The target was a GerMN domain-containing protein from Allisonella.

Target sequence: MMDSTLIYYLPSDDGQHLRRYEMKTAARDNTPVEALREMIRADKRLDSPLLPDGLSVNYVVVEHGTAFADFSSELSQLDTSPSVQELFIHMTTQTLTEFADIHSVVIQINGQPKMNRSPGLPK

Starting antibody Fv: VH: EVQLVESGGGLVQPGGSLKLSCAASGFTFSEYPMNWVRQAPGKGLEWVARILTKEFKYDTYYADSVKDRFTISRDDSKNTAYLQMNNLKTEDTAVYYCARRNQESDADTYYWGQGTLVTVSS VL: QTVVTQEPSLTVSPGGTVTLTCGSSTGAVTTGNYANWVQQKPGQAPRGLIGSNNNRVSGTPARFSGSLLGGKAALTLSGVQPEDEAEYYCLLRAISSIVFGGGTKLTVL

Predicted starting complex, target first:
């Protein structure tokens, strides 16, 4: 039996910090893409969700310590919400860098970088 | 038939304390965050506090106007949420409602209780 | 501090059409704000009408519809009835809180 702990981050009550949450999962499902998918699902279970309805993760590819996280077009709705955009970058980066082989993050929409100039550095 | 029933309101002097209860029925209480919302006489609605579920470590959120004076809590074995109000001020006079998000419906609105009146007066 | 702004009052004749709006001080209202519309009649508890993406609560009359227009949430009543006279609150979800607008008093004359 293979058990693992999937880790993701959501904002604190003042938006100044992130809170770390855990979920038990099968070891094969403790992957960067599933961590982001659970982060989005957990956001929807918050009484006050932050992320756009219908947002999904297309893929995560890790190359030389950089995770390229590709999201659905709904992410563009954050273009008019700079404070939510900054939180999203922070949550995504912190969630992905829990994986030992990930040190920086590029956030994309359908293969095109959209928000991610800041996440090129370690958290 | 989701039901939320508030109780524990009353008359209290400034500086006093009260503890409100919200008894829940008709749903699995432990799976839902709970909120308190208040309405001062003749005024609009104001969100007061929220408590999350065990999945989220029962984390709490407060409006700035009540932070450090009010404490939201829950007892999942009793299907009840609470609001401990300390150092009460006259501006805390309001009807207090508990509310639960109806996220299982496409409408995704809130269920409301009937409210309980808190009067803070000398 | 997010501020949610609604018209303080509006008047409409029976059978008429009126649109109430709900704006946010932090930017355009999107589906991520999960706009809710709540009706309250004197001496009664609030009652949810419409939530996320123009979805009516069971029992909400079809004359009520919700939308996102021009960066604001909007509630449109078509064919207004005398019993629609009430106060209407917009609720937007923000990072750490739920924020209510000041309410719109709808008078049906």
């Amino acid at each position: 039996m293979m058990d693992s702990t999937l880790i993701y981050y959501l904002p604190s009550d003042d938006g100044q910090h992130l809170r770390r949450y855990e979920m038990k999962t099968a070891a094969r499902d403790n992957t960067p893409v599933e961590a982001l998918r659970e982060m989005i699902r957990a956001d929807k279970r918050l009484d006050s969700p932050l992320l756009p309805d219908g947002l999904s993760v297309n893929y995560v590819v890790v190359e030389h310590g950089t995770a390229f996280a590709d999201f659905s077009s709904e992410l563009s709705q954050l273009d008019t919400s700079p404070s939510v955009q900054e939180l999203f970058i922070h949550m995504t980066t912190q969630t992905l860098t829990e994986f030992a082989d990930i040190h920086s993050v590029v956030i994309q929409i359908n293969g095109q970088p959209k928000m991610n100039r800041s996440p090129g550095l370690p958290k | 038939e989701v039901q939320l029933v508030e109780s524990g309101g009353g008359l209290v002097q400034p500086g006093g304390s009260l503890k409100l209860s919200c008894a829940a029925s008709g749903f699995t209480f432990s799976e839902y965050p709970m909120n308190w919302v208040r309405q001062a006489p003749g005024k609009g609605l104001e969100w007061v506090a929220r408590i999350l579920t065990k999945e989220f470590k029962y984390d709490t959120y407060y409006a700035d106007s009540v932070k450090d004076r009010f404490t939201i809590s829950r007892d999942d074995s009793k299907n009840t949420a609470y609001l401990q109000m300390n150092n009460l001020k006259t501006e805390d006079t309001a009807v207090y409602y508990c509310a639960r998000r109806n996220q299982e419906s496409d409408a995704d609105t809130y269920y409301w209780g009937q409210g309980t009146l808190v009067t803070v007066s000398s | 501090q997010t501020v949610v702004t609604q018209e303080p009052s509006l008047t409409v004749s029976p059978g008429g059409t009126v649109t109430l709006t709900c704006g946010s001080s932090t930017g355009a209202v999107t589906t991520g704000n999960y706009a809710n519309w709540v009706q309250q009649k004197p001496g009664q508890a609030p009652r949810g009408l419409i939530g996320s993406n123009n979805n009516r609560v069971s029992g909400t009359p079809a004359r009520f519809s919700g939308s996102l227009l021009g960066g604001k949430a909007a509630l449109t009543l078509s064919g207004v009835q005398p019993e629609d006279e009430a106060e209407y609150y917009c609720l937007l979800r923000a990072i750490s809180s739920i924020v209510f607008g000041g309410g719109t008093k709808l008078t049906v004359l």

All structures and binding changes described here were predicted by a computational model, not observed in experiments.

The first mutant changed F to A at position H:56 (H: and L: mark the heavy and light chains, each numbered sequentially; target residues have no prefix). It was expected to be a far weaker binder. In CDR-H2, the ring of H:F56 had rested against target residues L10, Y21, A42, R45 and L46. With alanine, the model could not place the antibody reliably, probably because a methyl group could not cover this largely hydrophobic patch. The starting design remained the parent sequence.

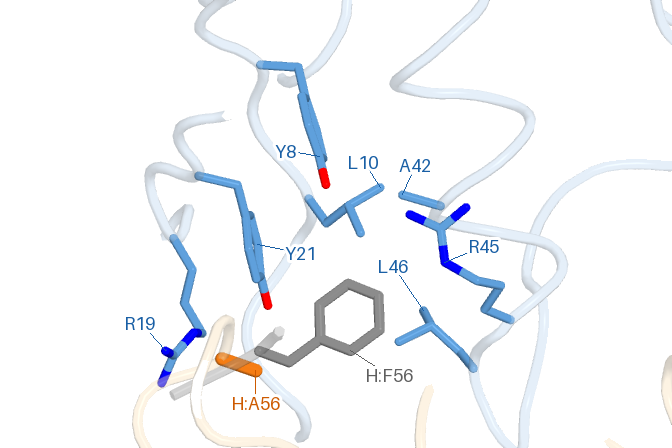
F to A at H:56 near target L10, Y21, A42, R45 and L46, with the old side chain gray, the new one orange and target residues blue. These views use one predicted model apiece and draw its polar contacts as dashes; the discussion ignores those that don't recur across predictions.

Mutating Y to K at position L:34, in CDR-L1, gave a predicted gain. The tyrosine had leaned on target P49, whereas the lysine formed a salt bridge with D53, and L:I95 picked up a contact with V84. Pairing with the acidic side chain seemed to be worth more than the lost aromatic packing. This mutant became the parent sequence.

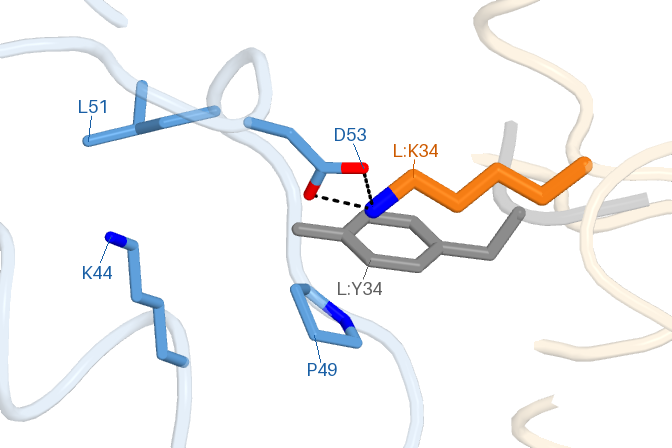
Y to K at L:34, with target K44, P49, L51 and D53.

Changing S to G at position L:96, in CDR-L3, left predicted binding about the same. The serine had hydrogen-bonded to the backbone of target S12 and lain against D13, while glycine only grazed D13 and S48. The serine's contacts apparently added little, as can happen when a polar group interacts just as well with water. The mutation was not kept.

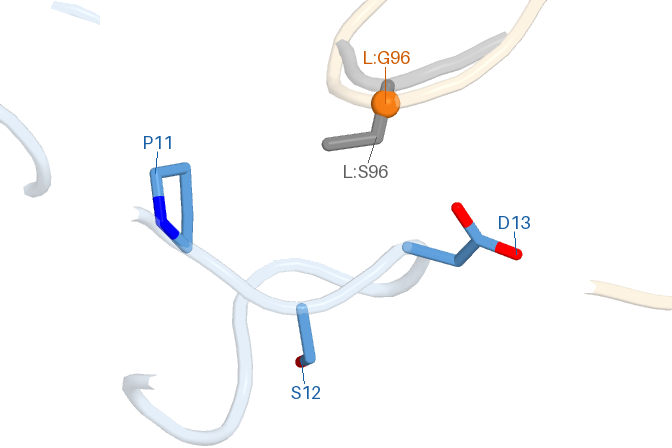
S to G at L:96, beside target P11, S12 and D13.

With Q to R at position H:103, in CDR-H3, the antibody was more likely to bind, by the model. Glutamine had hardly reached target R45, but arginine hydrogen-bonded to its backbone. Although both residues were positively charged, a long arginine side chain can donate to a backbone carbonyl, and that reach may have explained the gain. The mutation was carried forward.

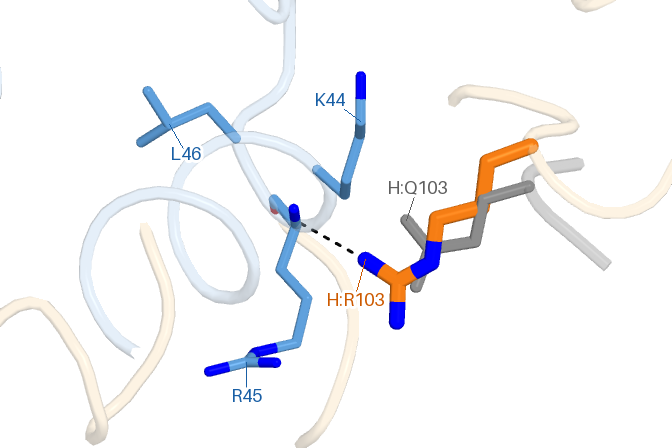
Q to R at H:103, alongside target K44, R45 and L46.

A mutation of Y to N at position H:110, also in CDR-H3, brought a predicted loss. The tyrosine had packed against target D47 and hydrogen-bonded to it, while the shorter asparagine made no lasting contact. Elsewhere, H:R101 lost its hydrogen bonds to the backbone of K44 and L46, L:K34 traded its D53 salt bridge for bonds to the backbone of P49 and L51, and H:D106 came close to the like-charged D53. The tyrosine therefore seemed to help hold the surrounding interface in position, and it was retained.

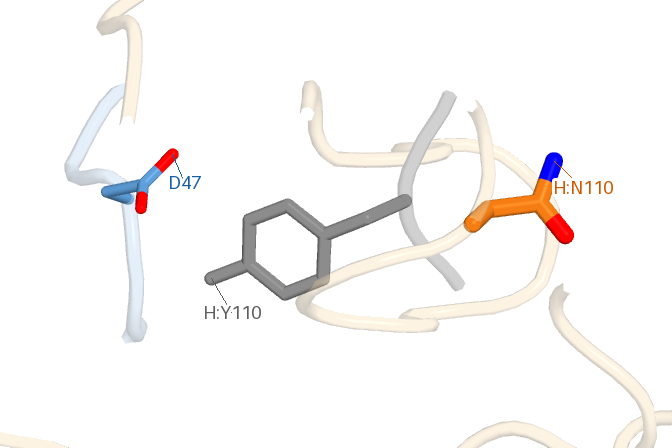
Y to N at H:110, with target D47.

The mutant with R to E at position H:103 was expected to be a weaker binder than the parent sequence. The hydrogen bond to the target's R45 backbone disappeared, and glutamate found no stable partner, although L:I95 gained a contact with P11. A carboxylate cannot donate a hydrogen bond to a carbonyl, which probably mattered more than offering an opposite charge near K44 and R45. Arginine stayed.

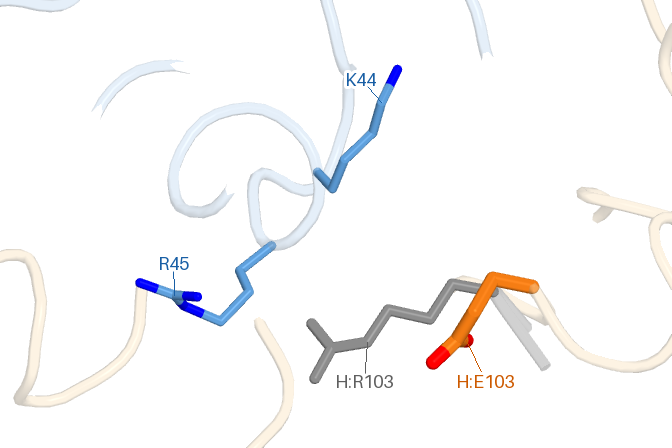
R to E at H:103, near target K44 and R45.

Changing R to S at position H:101, in CDR-H3, made the antibody far less likely to bind, by the model. The arginine had hydrogen-bonded to the backbone of target K44 and L46 while lying against D47 and P49. No dependable complex emerged for the mutant, so its contacts could not be read, but serine was presumably too short to span this stretch. The parent sequence was unchanged.

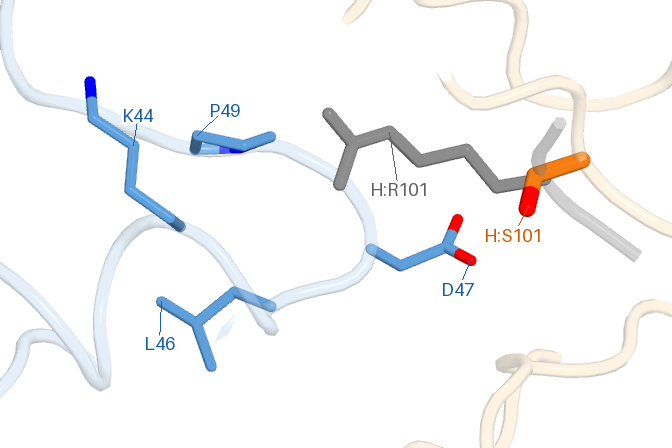
R to S at H:101, overlaid on the parent sequence's pose, with target K44, L46, D47 and P49.

The mutation G to L at position L:32, in CDR-L1, was expected to make a stronger binder. Glycine had made no consistent contact with the target, whereas leucine settled against P52. A proline ring offers a nonpolar surface, and covering it with an aliphatic side chain plausibly extended the hydrophobic interface. The leucine joined the parent sequence.

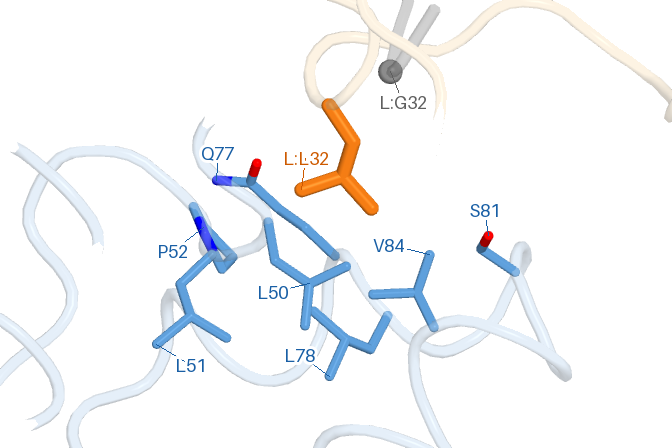
G to L at L:32, among target residues including P52, Q77, L78 and V84.

On this new background, S to G at position L:96 produced no appreciable predicted change. Here the serine only brushed target D13 and D14, and the glycine made a main-chain hydrogen bond to the backbone of D13. The contacts did not explain why that added bond brought no benefit. Serine was kept.

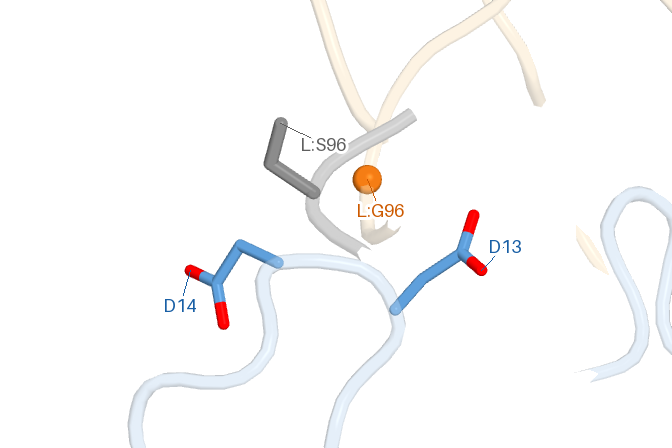
S to G at L:96, next to target D13 and D14.

Mutating F to V at position H:56 led to a large predicted loss. Phenylalanine had again covered target L10, Y21, A42, R45 and L46, and the valine mutant had no trustworthy binding arrangement. Together with the alanine result, this suggested that being hydrophobic was not enough, and that the patch called for the size or flat shape of the ring. The parent sequence kept H:F56.

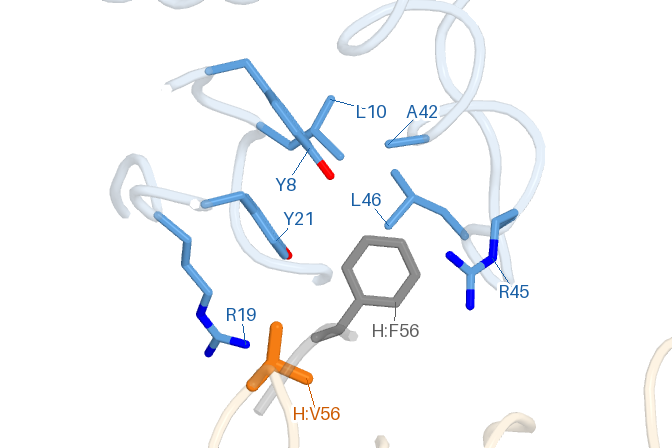
F to V at H:56, facing target L10, Y21, A42, R45 and L46.

The mutant carrying L to Y at position H:52, in CDR-H2, was more likely to bind, by the model. Leucine had only skimmed target L46. Tyrosine packed against D13, L46 and D47 and hydrogen-bonded to D13 and the backbone of D47, while L:S96 gained a backbone-to-backbone bond with D13. A larger ring tipped with a hydroxyl seemed to suit this partly polar site by both filling space and pairing with polar groups. The mutation was adopted.

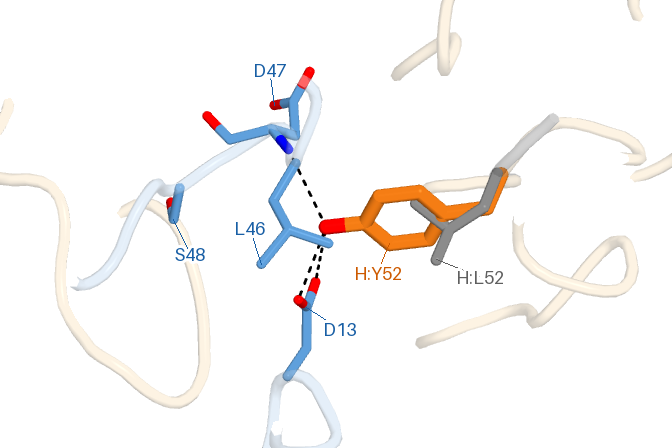
L to Y at H:52, with target D13, L46, D47 and S48.

After R to K at position L:93, in CDR-L3, the antibody was expected to bind about as well as before. Arginine had rested on target S48, whereas lysine made only glancing contact with D47 and S48, and L:I95 added a contact with S83. The position apparently did not depend on arginine's guanidinium group, though this exchange left the need for a positive charge untested. The mutation was set aside.

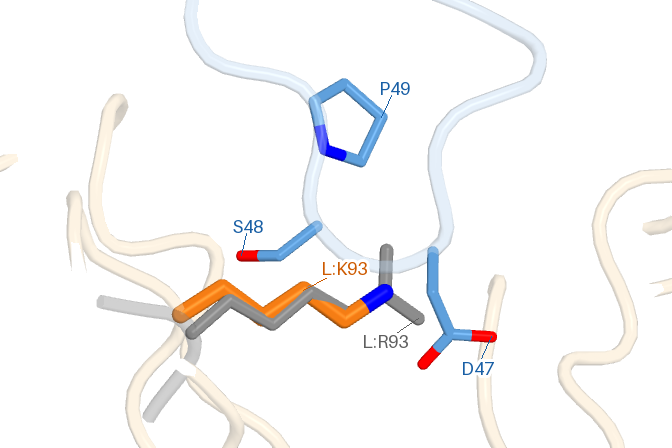
R to K at L:93, near target D47, S48 and P49.

Changing I to R at position L:95, in the same loop, gave neither a predicted gain nor a loss. Isoleucine had packed against target V84 and L87. Arginine lay against D13, L50 and L87, and neighboring L:S96 gained packing with D13 and D14. The arginine's aliphatic stem may have stood in for isoleucine, while its charge found no salt bridge. Isoleucine remained.

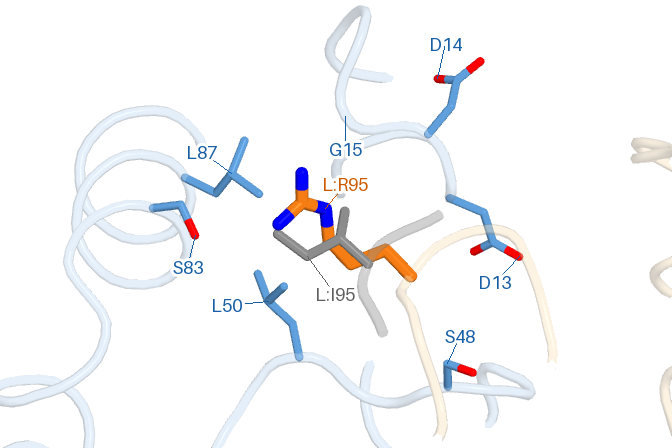
I to R at L:95, with target residues including D13, D14, L50 and L87.

With H:Y52 now present, S to G at position L:96 left the antibody about equally likely to bind, by the model. Both residues made the same main-chain hydrogen bond with the backbone of target D13. Such a bond needs no side chain, consistent with the neutral result on each background. The parent sequence stood.

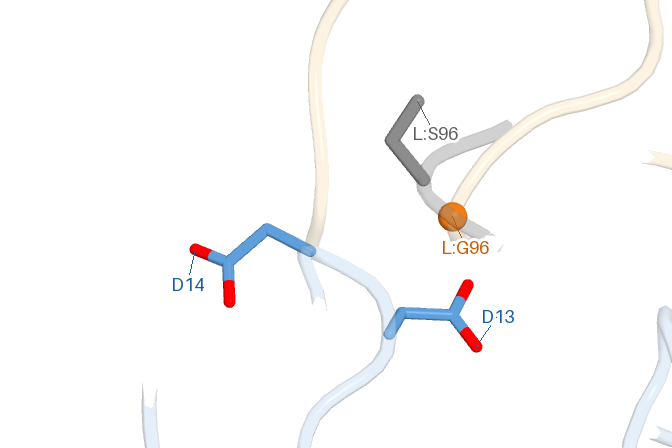
S to G at L:96, shown with target D13 and D14.

The best design combined L to Y at H:52, Q to R at H:103, G to L at L:32 and Y to K at L:34. It was expected to be a far stronger binder than the starting antibody, and its interface was modelled with confidence.

Final sequence: VH: EVQLVESGGGLVQPGGSLKLSCAASGFTFSEYPMNWVRQAPGKGLEWVARIYTKEFKYDTYYADSVKDRFTISRDDSKNTAYLQMNNLKTEDTAVYYCARRNRESDADTYYWGQGTLVTVSS VL: QTVVTQEPSLTVSPGGTVTLTCGSSTGAVTTLNKANWVQQKPGQAPRGLIGSNNNRVSGTPARFSGSLLGGKAALTLSGVQPEDEAEYYCLLRAISSIVFGGGTKLTVL

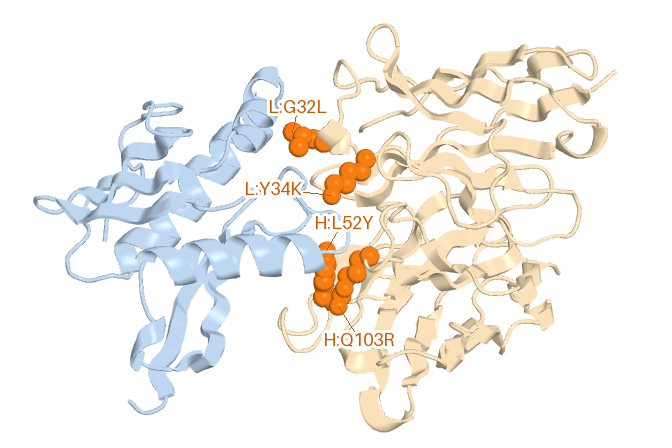
The whole final complex, with the target pale blue, the antibody pale orange and the side chains that differ from the start as orange spheres.

Overall, the predictions favored a binder that gripped the target from K44 to D53, along with D13 and the patch around Y21. The interface appeared to rest on a large aromatic ring at H:56, an arginine at H:101 bonding to the backbone of K44 and L46, and a tyrosine at H:110 reaching D47. Predicted gains came from a tyrosine at H:52 bridging D13 and D47, an arginine at H:103 reaching R45 (by packing, in the final model), a nonpolar side chain at L:32 against P52 and L78, and a positive charge at L:34 opposite D53. The mutations tried at L:93, L:95 and L:96 were tolerated but offered no advantage. The changes to avoid, by the model, were smaller side chains at H:56, H:101 or H:110 and an acidic one at H:103.